The nanobody covered one flank of an acylphosphatase from Digenea, where two helices run side by side and one leads through a short loop into a strand. This surface offered aromatic side chains on the helices, exposed backbone along the loop, and a pair of arginines at the strand edge.

Target sequence: MSRLRKCDFEVFGRVQGVFFRKYASEYARKLDLVGWIKNTENNTVCGTFEGNEESVNLFKKWLTTTGSPKSRIDRCEFSSEKSIAERNFEGFVIRR

Starting nanobody (VHH) sequence: QVQLQESGGGLVQPGGSLRLSCAASGRTFNVIYVSWFRQAPGKEREFVATALWDLGLAFYADSVQGRFTVSRDNAKNTVYLQMNSLKPEDTAVYYCAILIRLSGGEPYEYWGQGTQVTVSS

In silico complex, binder last:
């Protein structure tokens, strides 16, 4: 059984208006991650995700190096990284 | 730096199938997406499909959803578009494209020359 991990994030760059949240949410669901993602007032994208360690690591790589096709990622910050006993969300959703 | 060669086009009856190939040569390090587009005579080029290079995620145009599938042969560095249940409306020149970026930077695209698909009785 893989360890469950939790990670908060914020992505900086050209990440709004480029379908970033659409690509991210579909990939997160494919990876069986739970959590949420939203646009911020500072032209960034932020959120949280939880799941098995392998899926968390894959999603971190996508957020850092890949993004949506038309995005540009200047940096990605991860915080509040920890092991958890159980998932705290019932899916992966785009928030306002 | 990267060259793309499409193949597999041809004439097929409605309801038939074709598999298009897109062979990539050169520097394929940092390829992040592969995409397929098509252009019918007198029309603008339209999106068909896009997928992560590792095929972990794919999106399809509504008009081809459920009929077309992207796949890849790692040994041959080749991407495929499997086209099933073909309709006359699928007649077009099909292009593959790849998107390359270095670690989050600005993307740039390489395009193939296209292959003709004709769906007719």
């Amino acid at each position: 059984m893989s360890r469950l991990r939790k990670c908060d994030f914020e992505v900086f760059g050209r990440v709004q208006g480029v379908f970033f949240r659409k690509y991210a949410s579909e990939y997160a669901r494919k990876l069986d991650l739970v959590g949420w993602i939203k646009n911020t007032e500072n032209n960034t994208v932020c959120g949280t995700f939880e799941g098995n360690e392998e899926s968390v690591n894959l999603f971190k790589k996508w957020l850092t190096t890949t993004g949506s096709p038309k995005s540009r990622i200047d940096r990605c910050e991860f915080s509040s990284e920890k092991s958890i006993a159980e998932r705290n969300f019932e899916g992966f959703v785009i928030r306002r | 730096q990267v060259q793309l060669q499409e193949s597999g086009g041809g004439l097929v009856q409605p309801g038939g199938s074709l598999r298009l190939s897109c062979a990539a040569s050169g520097r394929t390090f940092n390829v992040i997406y592969v995409s397929w587009f098509r252009q019918a005579p007198g029309k603008e080029r339209e999106f068909v499909a896009t997928a992560l290079w590792d095929l972990g995620l794919a999106f399809y145009a509504d008009s081809v959803q459920g009929r077309f599938t992207v796949s890849r042969d790692n040994a041959k560095n080749t991407v495929y578009l499997q086209m099933n249940s073909l309709k006359p409306e699928d007649t077009a020149v099909y292009y593959c494209a790849i998107l390359i970026r270095l670690s989050g930077g600005e993307p740039y695209e390489y395009w193939g020359q296209g292959t003709q698909v004709t769906v007719s009785s």

Residues are numbered sequentially along each chain, not by an antibody convention. All structures and changes in binding were computed predictions, with nothing measured at the bench. Each trial was built on the best design so far, the incumbent, and compared with it.

## Trial 1: Tyr33Leu

The first substitution was Tyr33Leu, in CDR1. The tyrosine lay against the target's Tyr23, Thr66 and Pro69 and hydrogen-bonded to the backbone of Gly67. Predicted binding was greatly reduced. The variant could not be placed reliably on the target, probably because leucine supplies neither a flat ring nor a hydroxyl.

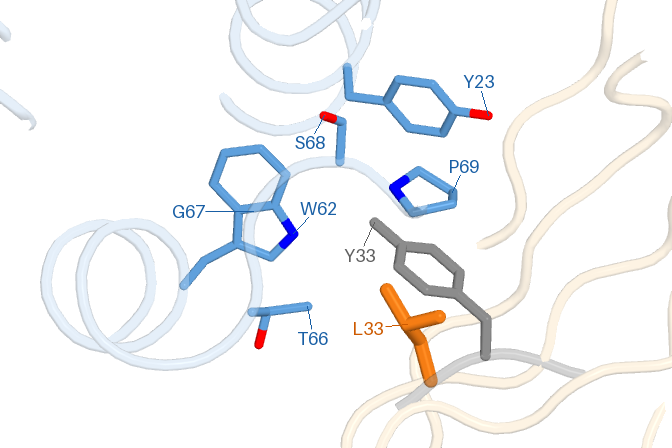
Tyr33Leu near target Tyr23, Thr66, Gly67 and Pro69, with the old side chain gray, the new one orange and target residues blue. Only one of the repeated predictions is pictured each time, with dashes for its possible hydrogen bonds; the text counts only contacts that most of the models share.

## Trial 2: Pro107Phe

In CDR3, Pro107Phe replaced a residue that only grazed the target's Arg14, Pro69 and Ser71. The variant was inferior by the score, and its binding mode was uncertain. Such light contacts hardly explain the loss; the proline may have helped shape CDR3, or the phenyl ring may have been too bulky.

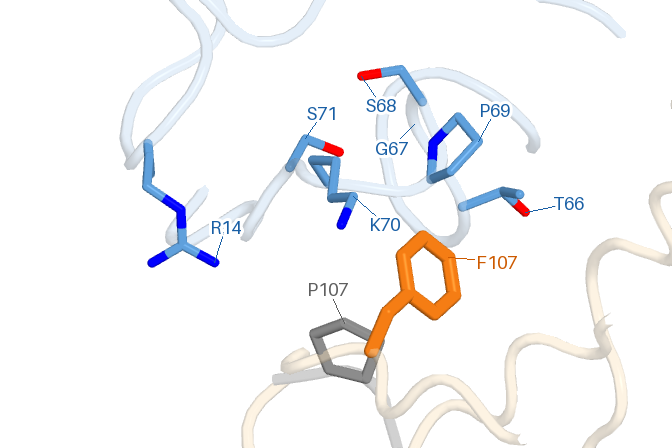
Pro107Phe with target Arg14, Pro69 and Ser71.

## Trial 3: Tyr33Phe

Tyr33Phe kept the ring that rested on the target's Tyr23, Thr66 and Pro69 and removed the hydroxyl that reached the Gly67 backbone. This was expected to be a much weaker binder, and no dependable complex emerged. Since only an oxygen was missing, the ring alone seemed insufficient: the hydroxyl probably fixed it in register against the target loop.

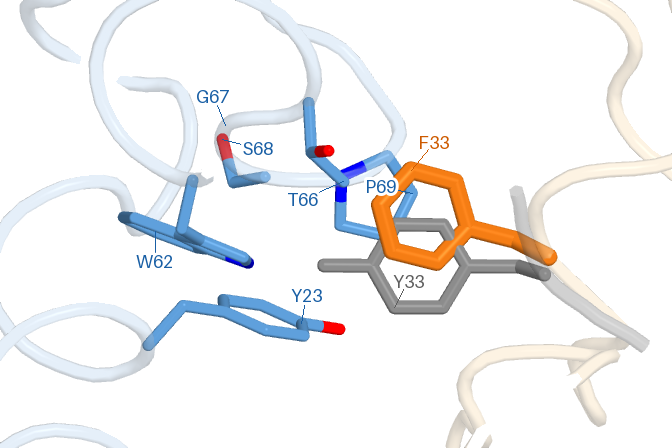
Tyr33Phe among target Tyr23, Trp62, Thr66, Gly67 and Pro69.

## Trial 4: Glu106Trp

Glu106Trp put an indole in place of the CDR3 carboxylate that formed salt bridges with the target's Arg14 and Arg72. Predicted binding was essentially unchanged, and the starting design stayed. The tryptophan packed on Arg72, and binder Tyr33 gained contact with Ser68. Besides the salt bridges, the binder lost backbone-directed hydrogen bonds from Arg101 to Pro69 and from Gly104 to Thr65 and Ile73. An indole can lie favorably against arginine, which may have compensated.

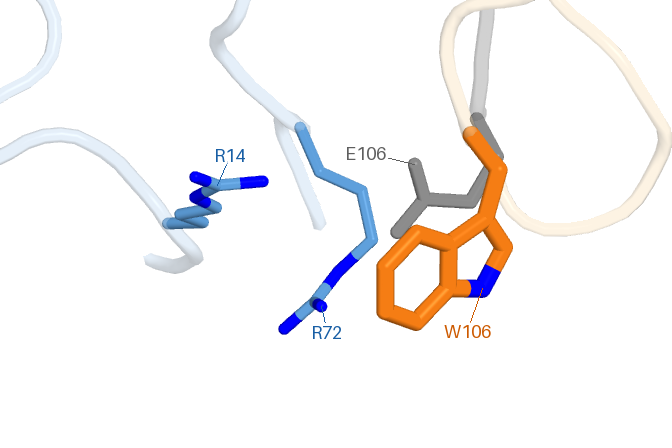
Glu106Trp beside target Arg14 and Arg72.

## Trial 5: Arg101Phe

Arg101Phe altered the CDR3 residue that hydrogen-bonded to the target backbone at Thr66, Ser68, Pro69 and Ser71. By the score it was far inferior, with no convincing placement on the target. A guanidinium can donate to several carbonyls at once, whereas a phenyl ring donates to none, so the loop presumably lost a major polar partner.

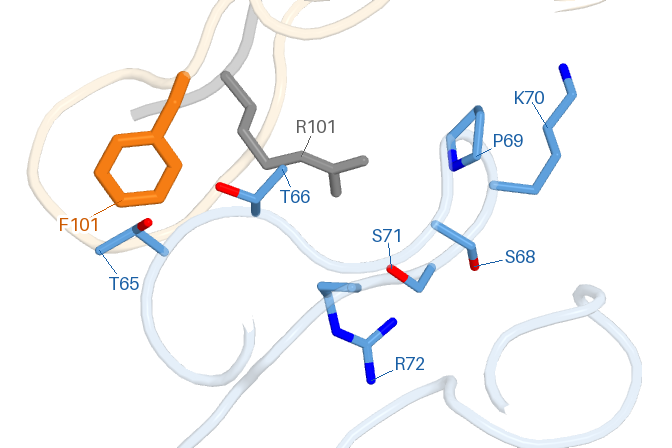
Arg101Phe alongside target Thr66, Ser68, Pro69 and Ser71.

## Trial 6: Phe59Tyr

Phe59Tyr added a hydroxyl to the CDR2 ring that sat on the target's Lys22, Tyr23 and Glu26. Predicted binding was reduced. The tyrosine hydrogen-bonded to Glu26 and still touched Tyr23, but left Lys22. Binder Leu52 lost its packing on Tyr27 and Trp62, while Tyr33 picked up Ser68. Accommodating the hydroxyl may have shifted CDR2 at a cost the new bond did not repay.

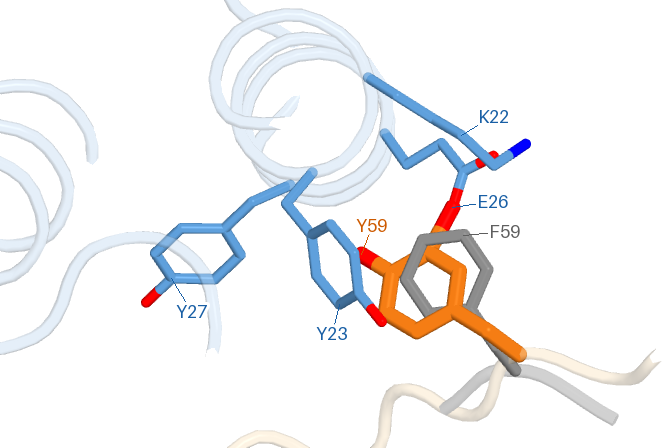
Phe59Tyr against target Lys22, Tyr23 and Glu26.

## Trial 7: Tyr33Arg, Leu52Arg, Leu57Phe, Phe59Gly

This trial combined Tyr33Arg, Leu52Arg, Leu57Phe and Phe59Gly. Tyr33 had engaged the target loop, Leu52 had touched Tyr27 and Trp62, Leu57 Glu26 and Tyr27, and Phe59 Lys22, Tyr23 and Glu26. A far weaker binder was expected, and its position on the target was unresolved. Losing two rings and bringing two charges into a largely nonpolar patch was plausibly disruptive, though the individual costs could not be separated.

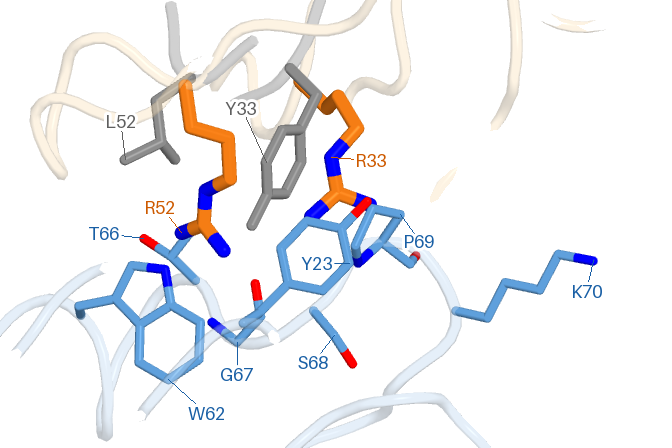
Tyr33Arg and Leu52Arg laid onto the earlier design's pose, near target Tyr23, Trp62, Thr66 and Pro69.

## Trial 8: Ala58Ile

Ala58Ile enlarged a CDR2 residue that had no persistent contact with the target. The variant was superior by the score and became the incumbent. The isoleucine made no lasting contact either, so the interface did not explain the gain. A β-branched side chain might have steadied the backbone between the binder's Leu57 and Phe59.

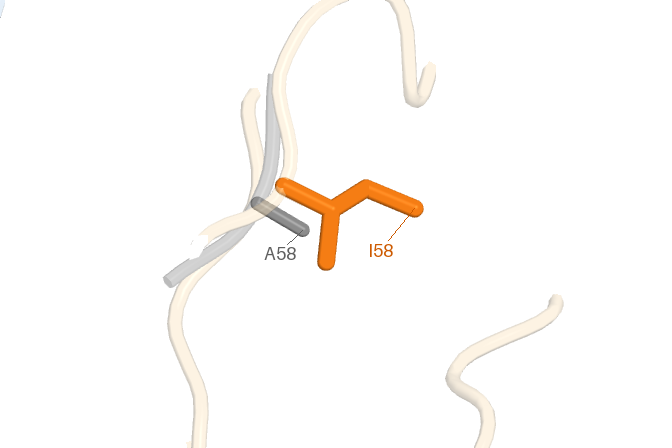
Ala58Ile, with no target residue close enough to be drawn.

## Trial 9: Leu99Tyr

Leu99Tyr changed a CDR3 residue whose one partner was the target's Pro69. Predicted binding was improved, and the substitution was carried forward with Ile58. The tyrosine spanned both Pro69 and Lys70, probably because a broad ring suits a proline and the aliphatic stem of a lysine.

The rest of the interface adjusted too. Binder Thr50 gained a hydrogen bond to Tyr23, Tyr33 reached Ser68, and Pro107 settled on Pro69. Meanwhile binder Ile32 drew away from Thr66, and Leu52 from Tyr27 and Trp62, suggesting that those contacts were negotiable.

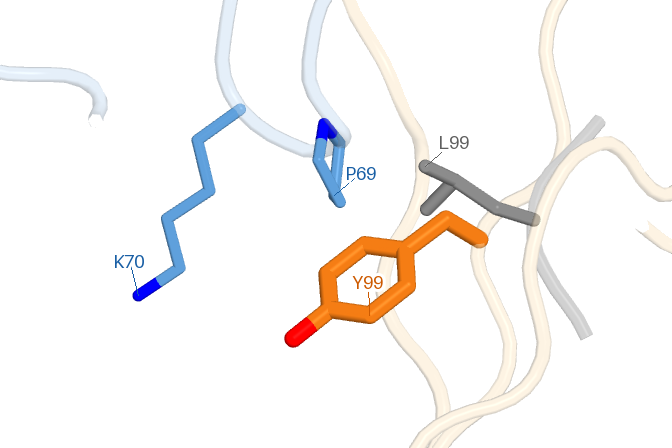
Leu99Tyr next to target Pro69 and Lys70.

## Trial 10: Gly56Arg, Phe59Ile, Tyr99Phe, Gly104Ile

Gly56Arg, Phe59Ile, Tyr99Phe and Gly104Ile were made together. In the incumbent, Gly56 brushed the target's Tyr27 and Lys30, Phe59 covered Lys22, Tyr23 and Glu26, Tyr99 lay on Pro69 and Lys70, and Gly104 skimmed Arg72 and Ile73. The combination was expected to be a weaker binder.

Arg56 reached the target's Leu58, Ile59 kept Tyr23 and Glu26 but not Lys22, Phe99 retained both partners, and Ile104 only just met Ile73 and Asp74. Binder Leu52 regained Tyr27 and Trp62, but the hydrogen bonds from Thr50 to Tyr23 and from Arg101 to Ser68 disappeared, as did Pro107's packing on Pro69. Those losses may have outweighed the gains, with no single substitution identifiable as the cause.

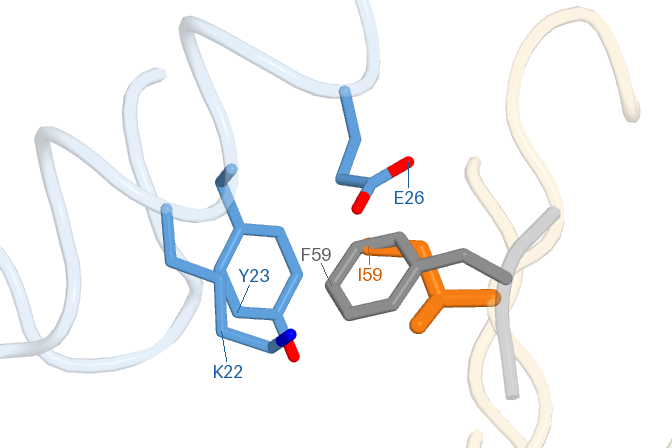
Phe59Ile with target Lys22, Tyr23 and Glu26.

## Trial 11: Tyr33Asn

Tyr33Asn replaced a tyrosine that by now packed on the target's Tyr23, Thr66, Ser68 and Pro69 and hydrogen-bonded to both Trp62 and the Gly67 backbone. Predicted binding fell steeply, leaving no well-defined complex. Asparagine can form hydrogen bonds, but it was probably too short to reach these partners and lacked the ring to fill the space.

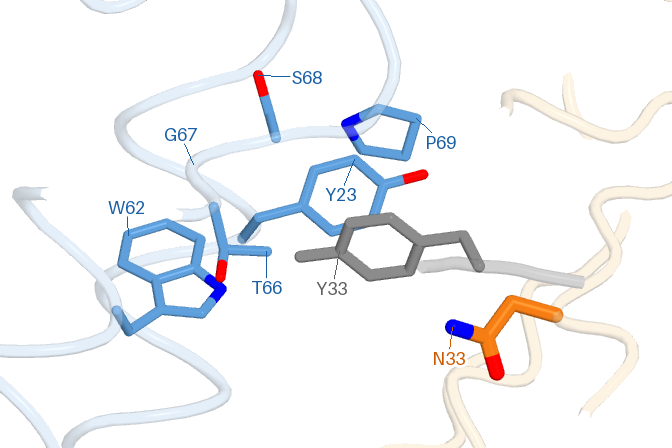
Tyr33Asn near target Tyr23, Trp62, Gly67 and Pro69.

## Trial 12: Val31Ile

Val31Ile lengthened a CDR1 side chain that had no regular partner on the target. The score was about level, and the incumbent was retained. The isoleucine also stayed clear of the interface, which probably left the extra carbon with little to do.

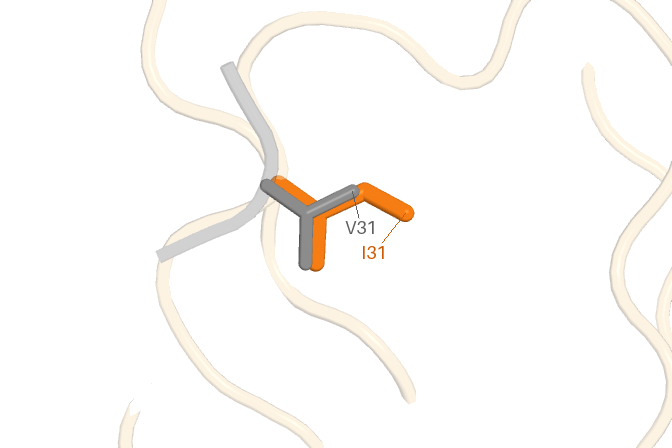
Val31Ile, with no target residue near enough to show.

## Trial 13: Tyr33Leu, Leu52Phe, Arg101His, Gly104Arg

Tyr33Leu, Leu52Phe, Arg101His and Gly104Arg were introduced as a set. Tyr33 and Arg101 had both hydrogen-bonded to the target loop, while Leu52 lightly touched Trp62 and Thr66, and Gly104 Arg72 and Ile73. The variant was greatly inferior by the score and could not be positioned with confidence. Tyr33Leu had been very costly alone and could have accounted for this, so little was learned about the other three.

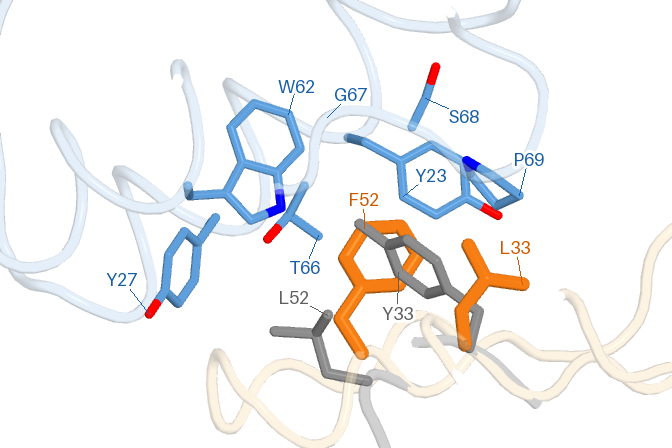
Tyr33Leu and Leu52Phe superimposed on the earlier design's pose, with target Tyr23, Tyr27, Trp62 and Thr66.

## Trial 14: Asn30Gly

Asn30Gly removed a CDR1 side chain that made no consistent contact with the target. Predicted binding was much the same, so the incumbent stood. The glycine likewise remained outside the interface, and any added flexibility seemed inconsequential on its own.

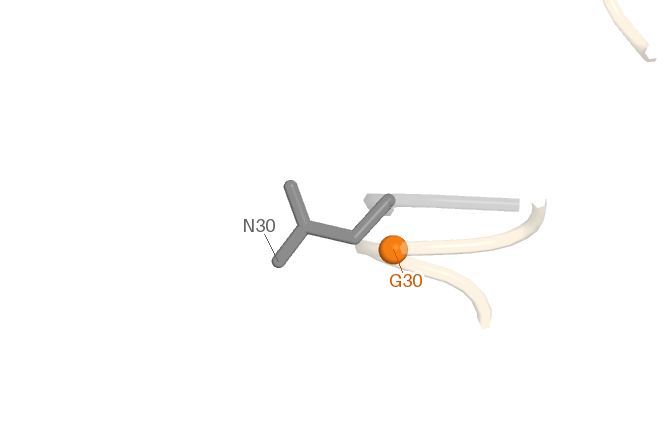
Asn30Gly, with no target residue within drawing range.

## Trial 15: Asn30Gly, Val31Ile, Ile32Val, Tyr108Gln

Asn30Gly, Val31Ile and Ile32Val in CDR1 were joined by Tyr108Gln in CDR3. None of the old residues held a steady contact in the incumbent. This variant was expected to be a stronger binder, and all four substitutions were carried forward.

Ile31 now packed on the target's Thr65 and Thr66, while the other three stayed off the surface. Binder Leu55 gained Tyr27 and Ser103 gained Thr65, although Pro107 left Pro69. Asn30Gly and Val31Ile had each been neutral alone, so the gain needed their combination or the other changes. Perhaps a reshaped CDR1 brought the isoleucine against the threonine methyl groups.

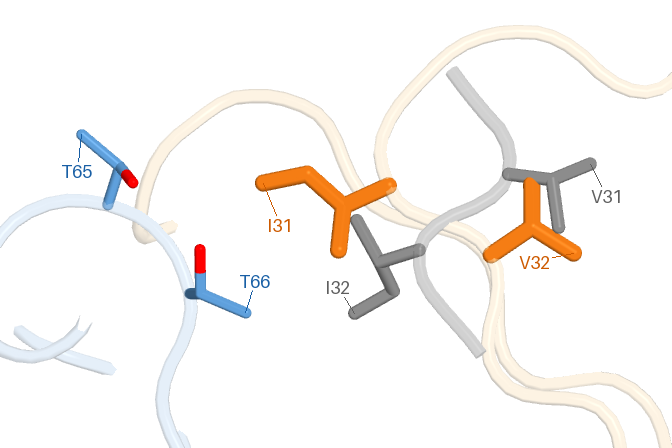
Val31Ile and Ile32Val beside target Thr65 and Thr66.

## Trial 16: Tyr33Asn

Tyr33Asn was tried in the new incumbent, where the tyrosine still touched the target's Tyr23, Thr66, Ser68 and Pro69 and bonded to Trp62 and Gly67. Once more, predicted binding was sharply reduced and no reliable arrangement was found. The added packing nearby apparently could not replace the ring and hydroxyl.

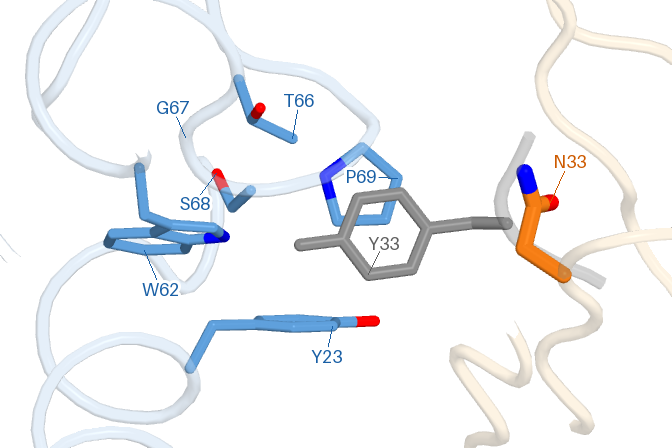
Tyr33Asn among target Tyr23, Trp62, Thr66, Gly67 and Pro69.

## Trial 17: Phe59Tyr

Phe59Tyr was also revisited, with the phenylalanine still resting on the target's Lys22, Tyr23 and Glu26. The score placed it far below the incumbent. The tyrosine packed on and hydrogen-bonded to Lys22 but lost Tyr23 and Glu26. Binder Ile31 also lost Thr66, and Ser103 lost Thr65. In both backgrounds, then, the hydroxyl found a charged partner while packing suffered, suggesting that it pulled the ring from its preferred seat.

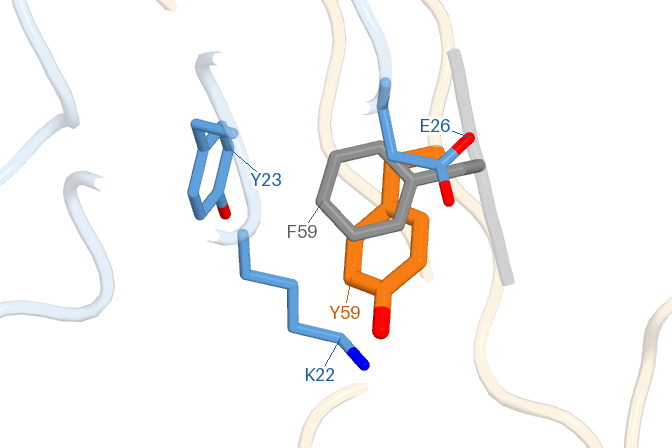
Phe59Tyr by target Lys22, Tyr23 and Glu26.

## Trial 18: Ile31Gly, Tyr33Arg, Leu52Tyr, Leu55Met

Ile31Gly, Tyr33Arg, Leu52Tyr and Leu55Met were combined. Ile31 had packed on the target's Thr65 and Thr66, Tyr33 had bridged the helices and loop, Leu52 had grazed Thr66, and Leu55 had met Tyr27. Much weaker binding was expected, and the variant had no trustworthy placement. Losing Tyr33 was the likeliest cause given the earlier trials, though it was not isolated here.

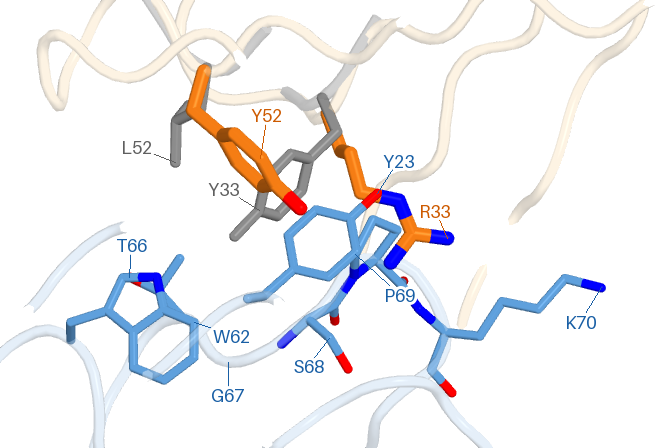
Tyr33Arg and Leu52Tyr laid onto the earlier design's pose, near target Tyr23, Trp62, Thr66 and Gly67.

## The resulting design

The best design was that of trial 15, carrying Asn30Gly, Val31Ile, Ile32Val, Ala58Ile, Leu99Tyr and Tyr108Gln. It was far superior to the start by the score, and its interface was predicted with confidence.

Final sequence: QVQLQESGGGLVQPGGSLRLSCAASGRTFGIVYVSWFRQAPGKEREFVATALWDLGLIFYADSVQGRFTVSRDNAKNTVYLQMNSLKPEDTAVYYCAIYIRLSGGEPQEYWGQGTQVTVSS

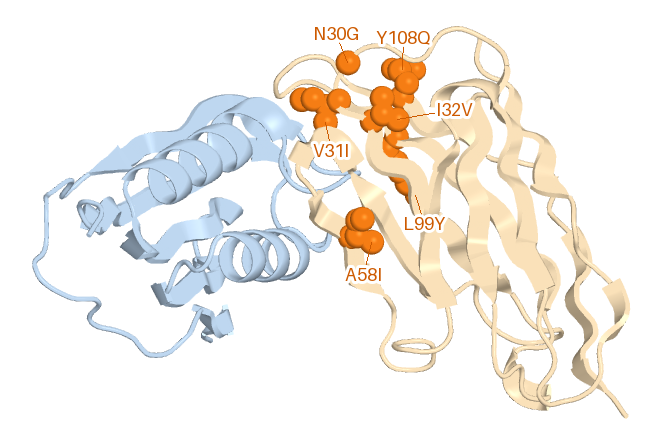
The whole final complex, with the target pale blue, the binder pale orange and side chains that differ from the start as orange spheres.

## What this target wants

The predictions favored a binder centered on the target's stretch from Thr66 to Ser71. Binder position 33 needed tyrosine, with its ring against Tyr23 and Pro69 and its hydroxyl serving Trp62 and the Gly67 backbone. Position 101 favored arginine, which could bond to four backbone positions, and position 99 favored an aromatic ring across Pro69 and Lys70.

On the helices, the preferred design placed binder Phe59 over Lys22, Tyr23 and Glu26, Thr50 on Tyr23, Leu55 and Leu57 on Tyr27, and Ile31 on Thr65 and Thr66. Isoleucine at binder position 58 helped without steady contact. At the strand edge, binder Gly104 made backbone hydrogen bonds with Thr65 and Ile73, and Glu106 paired with Arg14 and Arg72, although tryptophan at 106 scored about as well.

The predictions argued against replacing the binder's Tyr33, even with phenylalanine, against putting phenylalanine in place of Arg101 or Pro107, and against adding a hydroxyl to Phe59.